A binder to this site on a GIY-YIG domain-containing protein had to match an uneven surface, in which acidic and basic side chains lay close to nonpolar ones, and helices gave way to loops with exposed backbone. An antibody Fv was varied against it, each mutant being made from the best design so far, the incumbent. All structures and binding effects described here came from computation rather than measurement.

Target sequence: MRIRQPCVYILASGRNGTLYTGVTSNLPARIWQHRNDVVEGFSHRYQVHMLVWYEVHELMESAISREKAIKKWNRAWKLGLIEKTNPCWCDLYPDLIP

Starting Fv: VH: QVQLVQSGAEVKKPGASVKVSCKASGYELTGDLLHWVRQAPGQGLEWIGEFKAGRGRANYNEKFKSKATMTVDTSTNTAYMELSSLRSEDTAVYYCASLKFKSEDYINYYWGQGTLVTVSS VL: DIQMTQSPSSLSASVGDRVTITCSASSSSYVIYWYQQKPGKAPKLLIYDADILQSGVPSRFSGSGSGTDYTFTISSLQPEDIATYYCQQLLYSPKTFGQGTKVEIK

This is the structural model for those sequences.
């Protein structure tokens, strides 16, 4: 199933691992790109591809603003955000696929 | 400017091996997903596998796992596929292709011109 | 392995006709690419992610679908559209192609 809405998301290299914050208009397609190592940048370089958190937005501007804010948070705040809804650090990608 | 140039046609006997090259120019292969695809005469496209150039890792179609070996030489910016124990049914045009997203809505996807491998006794 | 079944295997149509090709996956596969291949040439990407038109591809080409059923459309067939068209799913390994659809002009 495809989500065609603005989303902010966090990838991890594993439990309590390296984190990557991103924004997209098509979460399933974007996560596929990360997991297949076809995206340039940080997530590819450090193999950060497990979807551990996401948030759906009505407007792309809202998602971008949220992403910029989260990127400036200290690590402890990002970990708290993840663990509030995903304490097991489960890979959420299977939940996006029918 | 940006292109993948494959090695020339090969004629081989059954049981031999062949190594097809795929040289990138105009960009570097690191960070690309490389596909290898074959097409037998008059037939459709068949996915052989992929190579993550930045990782040095291959993922093969199980059908080809004992026949194909994919590598990349980053110093020459060239991908290779070696096919072993050739049989007549391996006669095909072999393509390399390189896939990368510059942004979520901007894909770079380049194909080599193809390499005909003919296996006959 | 996910089987990709294209229909029809071939078709013949007039210039200006609407042409529709279907691709059915044995399991839900939302990463669908469509290719055009002319004789003696490498495949050319036309559509990626089922419905996104590749840069530089004419707007008469489009894709749609979800789940297991995907459709490729040429809204007004042109002489230069004589080719074989392939779908491919890239969600699961092996990243299988459909068997192809040969399009000819009467």
């Amino acid at each position: 199933m495809r989500i065609r809405q603005p989303c902010v998301y966090i990838l991890a290299s594993g439990r309590n691992g390296t984190l990557y914050t991103g924004v997209t208009s098509n979460l399933p397609a974007r996560i596929w790109q990360h997991r297949n190592d076809v995206v340039e940048g940080f997530s590819h370089r450090y193999q950060v591809h497990m979807l551990v958190w996401y948030e759906v937005h009505e407007l792309m501007e809202s998602a971008i603003s949220r992403e910029k804010a989260i990127k400036k948070w200290n690590r402890a705040w990002k970990l708290g955000l993840i663990e509030k809804t995903n304490p097991c650090w489960c890979d959420l990608y299977p939940d996006l696929i029918p | 400017q940006v292109q993948l140039v494959q090695s020339g046609a090969e004629v081989k006997k059954p049981g031999a091996s062949v190594k097809v090259s795929c040289k990138a120019s105009g960009y570097e292969l690191t960070g690309d997903l490389l596909h290898w695809v074959r097409q037998a005469p008059g037939q459709g496209l068949e996915w052989i596998g992929e190579f993550k150039a930045g990782r040095g890792r291959a993922n093969y179609n199980e059908k080809f796992k004992s026949k194909a070996t994919m590598t990349v030489d980053t110093s020459t910016n060239t991908a290779y596929m070696e096919l072993s124990s050739l049989r007549s049914e391996d006669t095909a045009v072999y393509y390399c292709a390189s896939l990368k997203f510059k942004s979520e809505d901007y894909i770079n996807y380049y194909w080599g011109q193809g390499t005909l491998v003919t296996v006959s006794s | 392995d996910i089987q990709m079944t294209q229909s029809p295997s071939s078709l013949s149509a007039s210039v200006g006709d609407r042409v529709t090709i279907t691709c059915s996956a044995s399991s839900s596969s939302y990463v669908i690419y469509w290719y055009q291949q002319k004789p003696g040439k490498a495949p050319k990407l036309l559509i990626y992610d089922a419905d996104i038109l590749q840069s530089g591809v004419p707007s008469r080409f489009s894709g749609s679908g979800s789940g297991t059923d995907y459709t490729f459309t040429i809204s007004s067939l042109q002489p230069e559209d004589i080719a074989t068209y392939y779908c491919q799913q890239l969600l699961y390994s092996p990243k299988t192609f459909g068997q192809g659809t040969k399009v000819e002009i009467k």

Antibody residues are marked HC (heavy chain) or LC (light chain), and unmarked residues belong to the target. Numbering runs sequentially along each chain.

HC Glu104→Leu replaced a CDR-H3 glutamate that hydrogen-bonded to Thr24 and Ser25 and lay against Thr24 and Arg30. The substitution was expected to lower affinity for the target. The mutant could not be placed reliably, plausibly because a hydrocarbon side chain could not accept the hydrogen bonds that had helped to locate the loop.

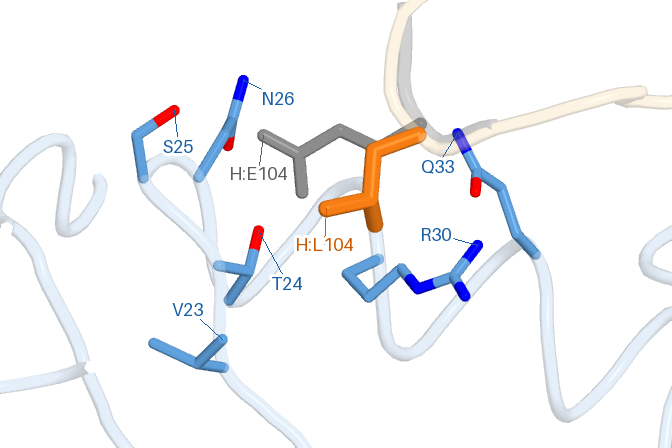
HC Glu104→Leu, with the old side chain in gray, the new one in orange, and target residues including Thr24, Ser25 and Arg30 in blue. Each close-up shows one of several predicted models, with close polar atoms joined by dashes; the text counts only contacts that most of the models share.

HC Glu50→Asn changed a CDR-H2 residue that only grazed Asn36. The binder bearing it was predicted to engage the target far less tightly than the incumbent did. No dependable binding mode emerged. So marginal a contact did not explain the loss, although the glutamate may have supported neighboring antibody side chains.

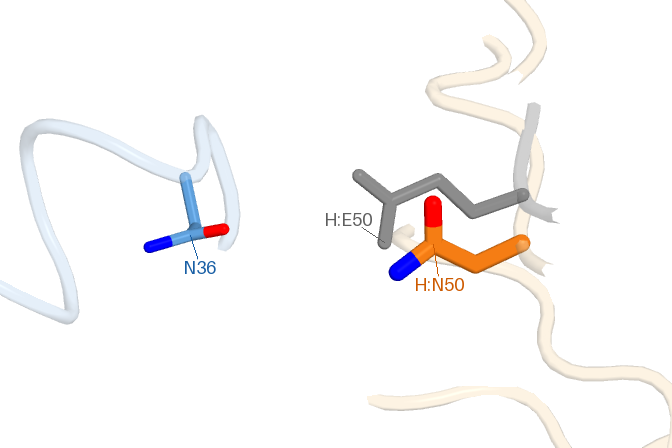
HC Glu50→Asn beside Asn36.

HC Glu104→Asn put a shorter, neutral amide in place of the carboxylate bonded to Thr24 and Ser25. This variant's predicted engagement faded. The asparagine found no lasting partner, and although HC Asp105 gained a salt bridge to Arg30, HC Lys100 lost its bridge to Glu40. Taken with the leucine mutant, this suggested that polarity alone was insufficient and that the reach or charge of glutamate mattered.

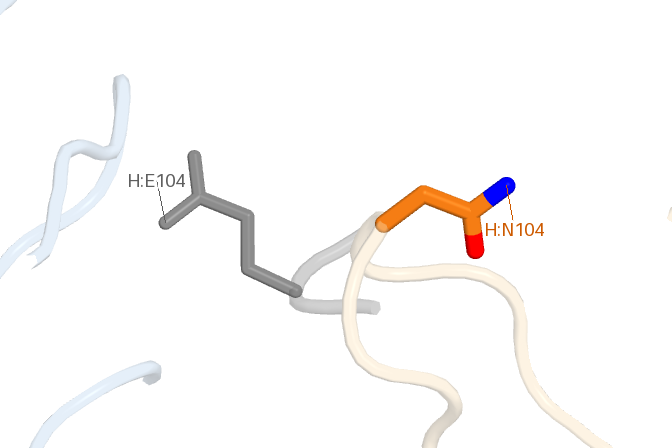
HC Glu104→Asn, with the old binder overlaid on the new pose and no target residue near enough to draw.

HC Gly31→Leu and HC Leu99→Pro were made together. The CDR-H1 glycine had only brushed Asp37 and His44, while the CDR-H3 leucine rested on Val38. The pair was expected to raise affinity, and this mutant became the incumbent. HC Leu31 packed against His44 and bonded to it through the antibody backbone, and HC Pro99 kept the Val38 contact. Nearby, HC Leu33 gained a main-chain hydrogen bond with Asp37, HC Arg55 shifted toward Arg35 and His49, and HC Lys52 lost its salt bridge to Asp37. Added nonpolar surface and a stiffer CDR-H3 may both have helped, but their effects were not separated.

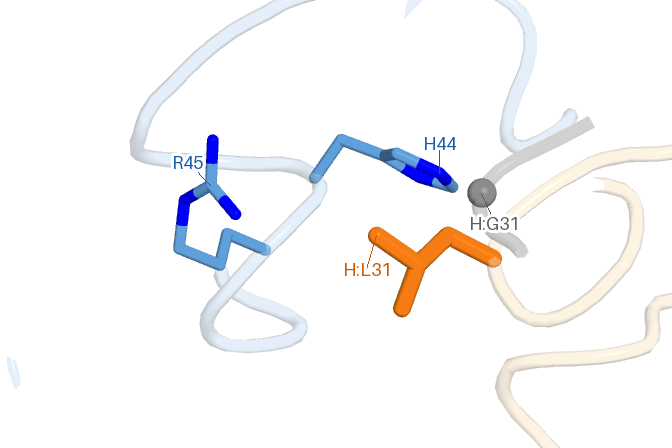
HC Gly31→Leu near His44 and Arg45, with the old binder overlaid on the new pose.

HC Arg55→Tyr exchanged a CDR-H2 arginine that formed a salt bridge with Asp37 and hydrogen bonds with Gln47, His49 and the Arg35 backbone. In the model, this binder engaged the target less tightly than the incumbent. Of those partners the tyrosine retained only Gln47, and the main-chain bond between HC Leu33 and Asp37 disappeared. A neutral phenol presumably could not replace a charged group that donates hydrogen bonds in several directions.

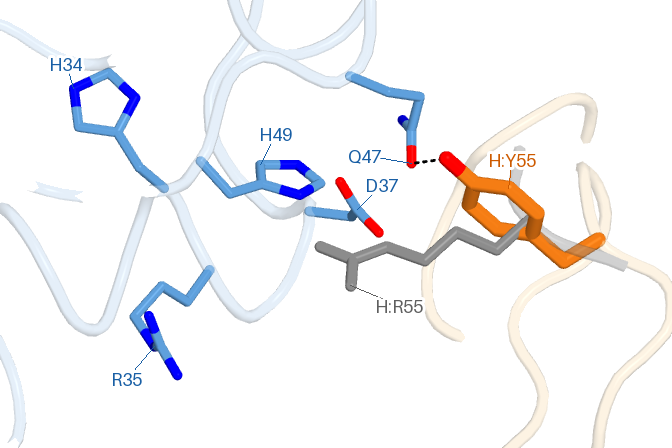
HC Arg55→Tyr among Arg35, Asp37, Gln47 and His49.

HC Leu31→Ile and HC Pro99→Ile altered the residues lying against His44 and Val38, respectively. The variant's computed engagement weakened. HC Ile31 touched Val39, Glu40 and His44 but lacked the backbone bond to His44, HC Ile99 scarcely reached Val38, and HC Leu33 lost its bond to Asp37. Branching close to the backbone may have disturbed either loop, even though both positions stayed nonpolar.

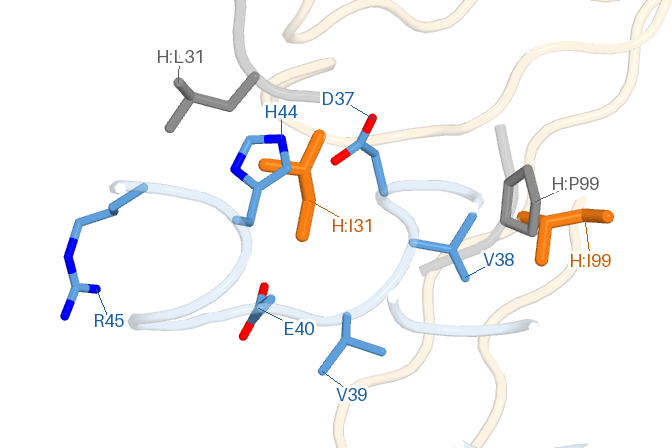
HC Leu31→Ile and HC Pro99→Ile with Val38, Val39, Glu40 and His44.

LC Leu90→Phe enlarged a CDR-L3 residue that leaned on Trp32 and hydrogen-bonded to it through the antibody backbone. The substitution was predicted to reduce affinity. Phenylalanine kept both interactions, but LC Lys95 lost its hydrogen bond to Asn36, so the ring may have crowded its surroundings without adding useful contact.

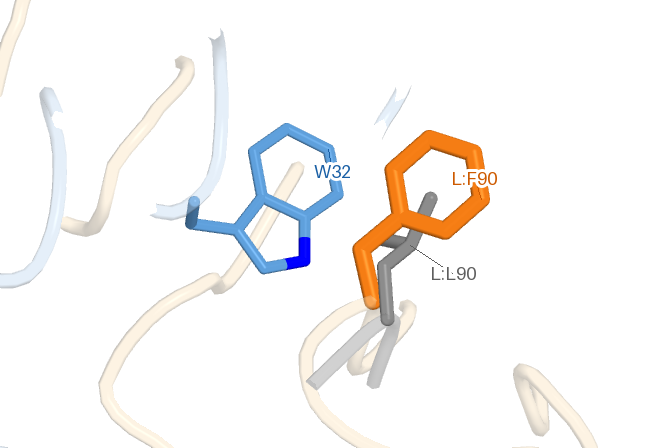
LC Leu90→Phe against Trp32.

HC Arg55→Asn shortened the side chain that spanned Arg35, Asp37, Gln47 and His49. The resulting binder was expected to hold the target less tightly than the incumbent. Asparagine made no persistent contact, and HC Leu33 and HC Lys52 both lost interactions with Asp37. Since neither a large nor a small neutral polar residue sufficed, the position probably depended on length combined with positive charge.

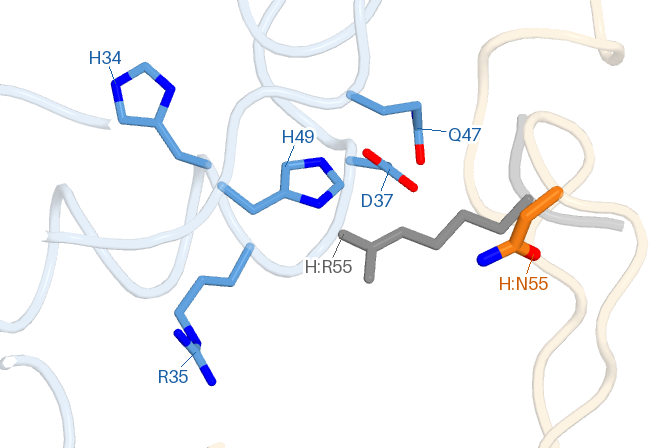
HC Arg55→Asn with Arg35, Asp37, Gln47 and His49.

HC Lys102→Leu was combined with LC Ala50→Tyr. The CDR-H3 lysine had formed a salt bridge with Glu40, and the CDR-L2 alanine had hardly touched Arg2. Modelled engagement declined. The leucine still lay against Glu40 but could not pair with its charge, the tyrosine found no steady partner, and LC Leu91 and LC Tyr92 lost contacts with Pro98. The missing salt bridge was a plausible cause, though the added light-chain bulk could also have contributed.

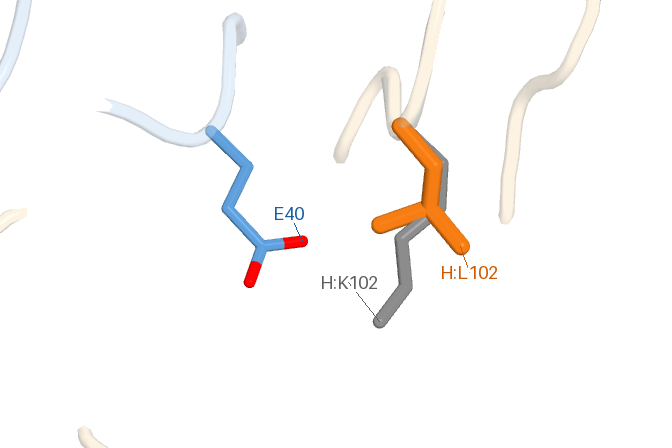
HC Lys102→Leu beside Glu40.

HC Leu33→Gln and LC Leu90→Ala replaced one leucine that covered Val38 and paired with the Asp37 backbone, and another that met Trp32. Together they were expected to lower affinity sharply. The complex had no well-defined arrangement. Nonpolar packing had probably been weakened on both chains at once, and the share of each substitution was unknown.

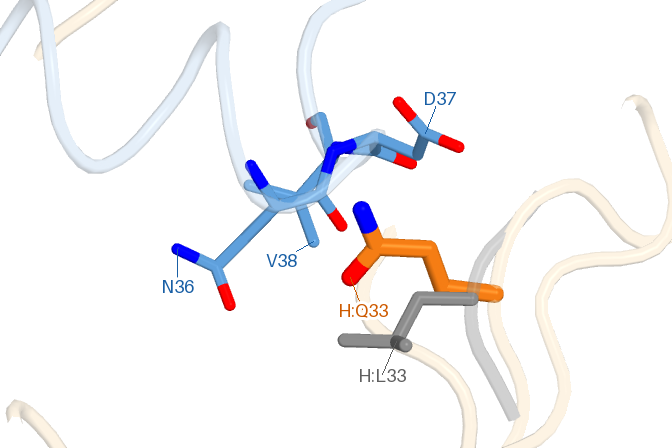
HC Leu33→Gln near Asn36, Asp37 and Val38, with the mutant overlaid on the earlier design's pose.

LC Tyr30→Phe removed the hydroxyl from a CDR-L1 residue that hydrogen-bonded to the Pro28 backbone and sat against Pro28, Ile97 and Pro98. This binder was predicted to engage the target more tightly than the incumbent, which it replaced. The phenyl ring preserved the packing and also contacted Arg2. In such largely nonpolar surroundings, the hydrogen bond may not have repaid the cost of stripping water from the hydroxyl.

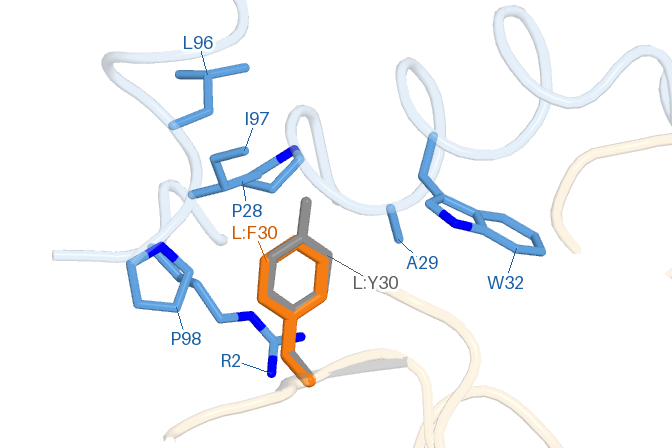
LC Tyr30→Phe among Arg2, Pro28, Ile97 and Pro98.

HC Asp32→Ser and LC Val31→Ile changed a CDR-H1 aspartate hydrogen-bonded to His44 and a CDR-L1 valine resting on Trp32. The variant's predicted engagement intensified, and both substitutions were carried forward. The isoleucine reached Ala29 as well as Trp32, whereas the serine gave up the His44 bond and merely skimmed Asp37. Fuller packing against the helix could have been responsible, as could removal of a negative charge near Asp37; neither substitution was tested alone.

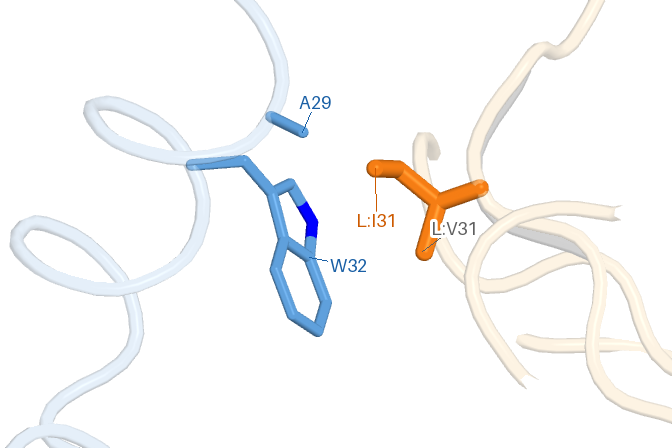
LC Val31→Ile against Ala29 and Trp32.

HC Lys102→Asn and LC Phe30→Leu replaced the lysine paired with Glu40 and the ring set among Arg2, Pro28, Ile97 and Pro98. The combination was expected to decrease affinity. The asparagine made only glancing contacts, and the leucine kept Pro28 alone. HC Asp105 gained a salt bridge to Arg30, but HC Glu104 lost its hold on Thr24 and the Ser25 backbone. Both the lost charge pair and the smaller nonpolar surface were credible causes.

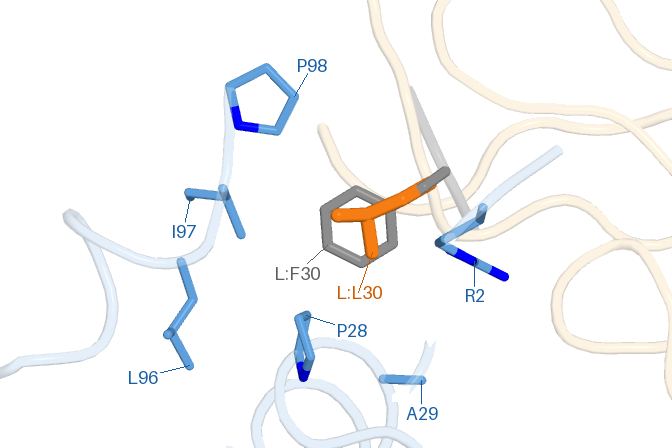
LC Phe30→Leu with Arg2, Pro28, Ile97 and Pro98.

LC Lys95→Arg exchanged the CDR-L3 residue that hydrogen-bonded to Asn36. The binder bearing it was computed to engage the target about as tightly as the incumbent, which was retained. Arginine made the same bond, suggesting that either long, basic donor could serve.

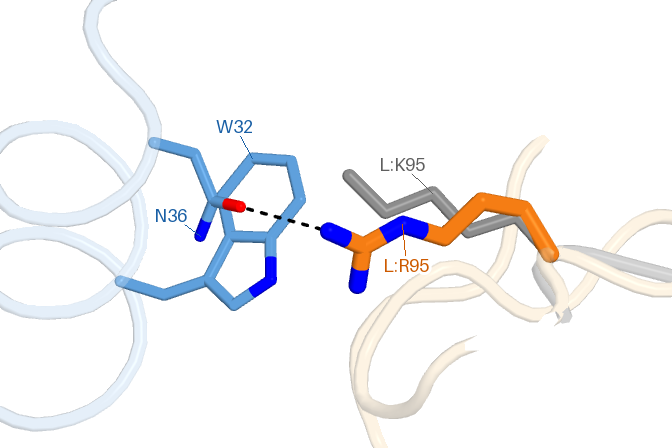
LC Lys95→Arg near Trp32 and Asn36.

LC Ser28→Phe and LC Phe30→Thr in effect moved the aromatic ring along CDR-L1. The serine had touched Pro98, and the phenylalanine Arg2, Pro28, Ile97 and Pro98. Engagement was predicted to fade. LC Phe28 touched only Pro98, as serine had, and LC Thr30 made no stable contact. A ring at the neighboring site apparently could not compensate for vacating the nonpolar patch.

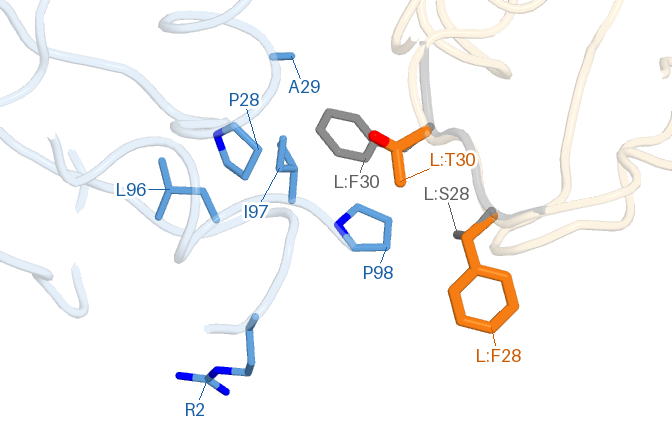
LC Phe30→Thr and LC Ser28→Phe with Arg2, Pro28, Ile97 and Pro98.

LC Ile31→Lys introduced a charge where isoleucine lay on Ala29 and Trp32. The substitution was expected to lower affinity greatly. No trustworthy placement of the antibody was obtained, most likely because this nonpolar stretch of helix offered nothing to offset the burial of an ammonium group.

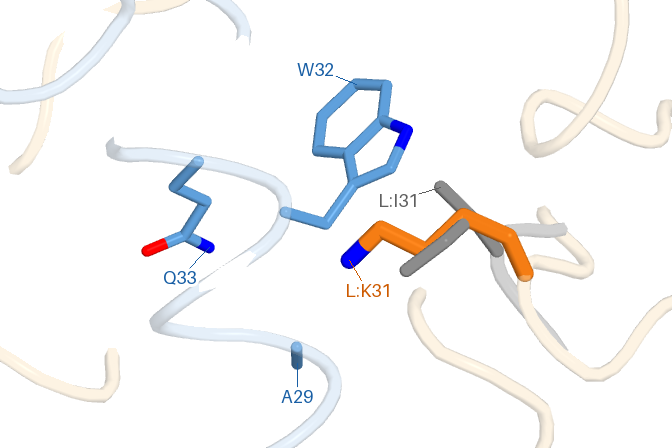
LC Ile31→Lys with Ala29, Trp32 and Gln33.

LC Asp49→Trp and LC Lys95→Ile replaced a CDR-L2 aspartate whose backbone bonded to Arg2 and the lysine bonded to Asn36. This binder was predicted to engage the target much less tightly than the incumbent. The tryptophan settled against Ala29, Trp32 and Gln33, but both hydrogen bonds were gone, LC Ile95 had no steady partner, LC Ile31 lost Ala29, and HC Glu104 lost Arg30. The indole may have displaced existing packing, although its effect could not be separated from the loss of the lysine.

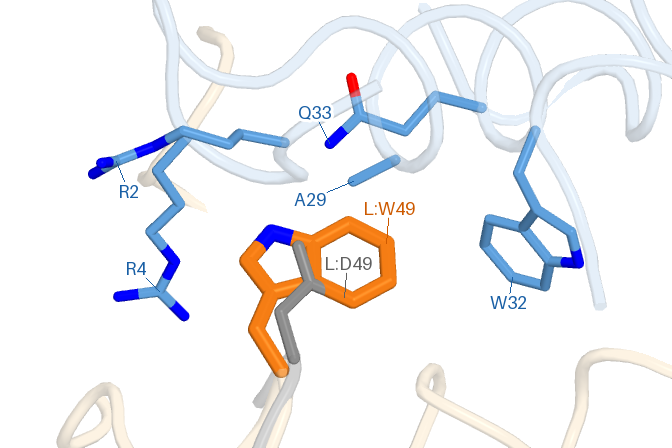
LC Asp49→Trp among Arg2, Ala29, Trp32 and Gln33.

The best design overall carried HC Gly31→Leu, HC Asp32→Ser, HC Leu99→Pro, LC Tyr30→Phe and LC Val31→Ile. It was predicted to bind far better than the starting Fv, and its interface was modelled with confidence.

Final Fv: VH: QVQLVQSGAEVKKPGASVKVSCKASGYELTLSLLHWVRQAPGQGLEWIGEFKAGRGRANYNEKFKSKATMTVDTSTNTAYMELSSLRSEDTAVYYCASPKFKSEDYINYYWGQGTLVTVSS VL: DIQMTQSPSSLSASVGDRVTITCSASSSSFIIYWYQQKPGKAPKLLIYDADILQSGVPSRFSGSGSGTDYTFTISSLQPEDIATYYCQQLLYSPKTFGQGTKVEIK

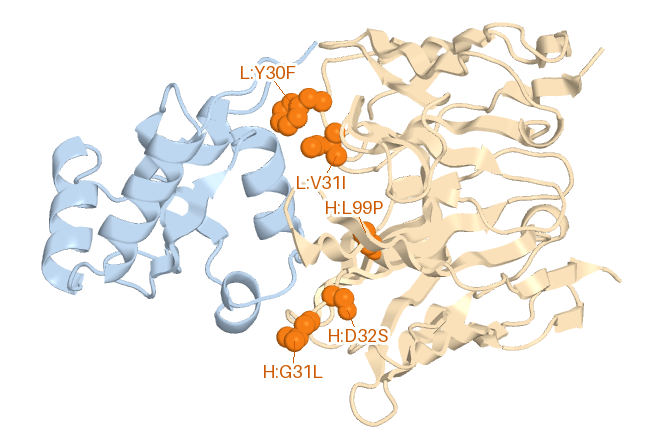
The whole final complex, with the target in pale blue, the binder in pale orange, and side chains that differ from the start as orange spheres.

On the light chain, the predictions favored closely fitted nonpolar side chains: phenylalanine at LC 30 among Pro28, Ile97 and Pro98, isoleucine at LC 31 on Ala29 and Trp32, and leucine at LC 90 on Trp32. On the heavy chain, they favored a design with HC Leu31 against His44 and with HC Leu33, HC Pro99 and HC Phe101 around Val38. Several of these choices, like HC Ser32, were assessed only in pairs, and HC Phe101 was never varied.

Around that packing, the predictions favored long, charged side chains: glutamate at HC 104 for Thr24 and Ser25, arginine at HC 55 for Asp37 and its neighbors, lysine or arginine at LC 95 for Asn36, and probably lysine at HC 102 for Glu40. They also favored keeping HC Glu50 despite its slight contact. They weighed against neutral replacements at these positions, a charge at LC 31, loss of the ring at LC 30, and aromatic bulk at LC 90 and possibly LC 49.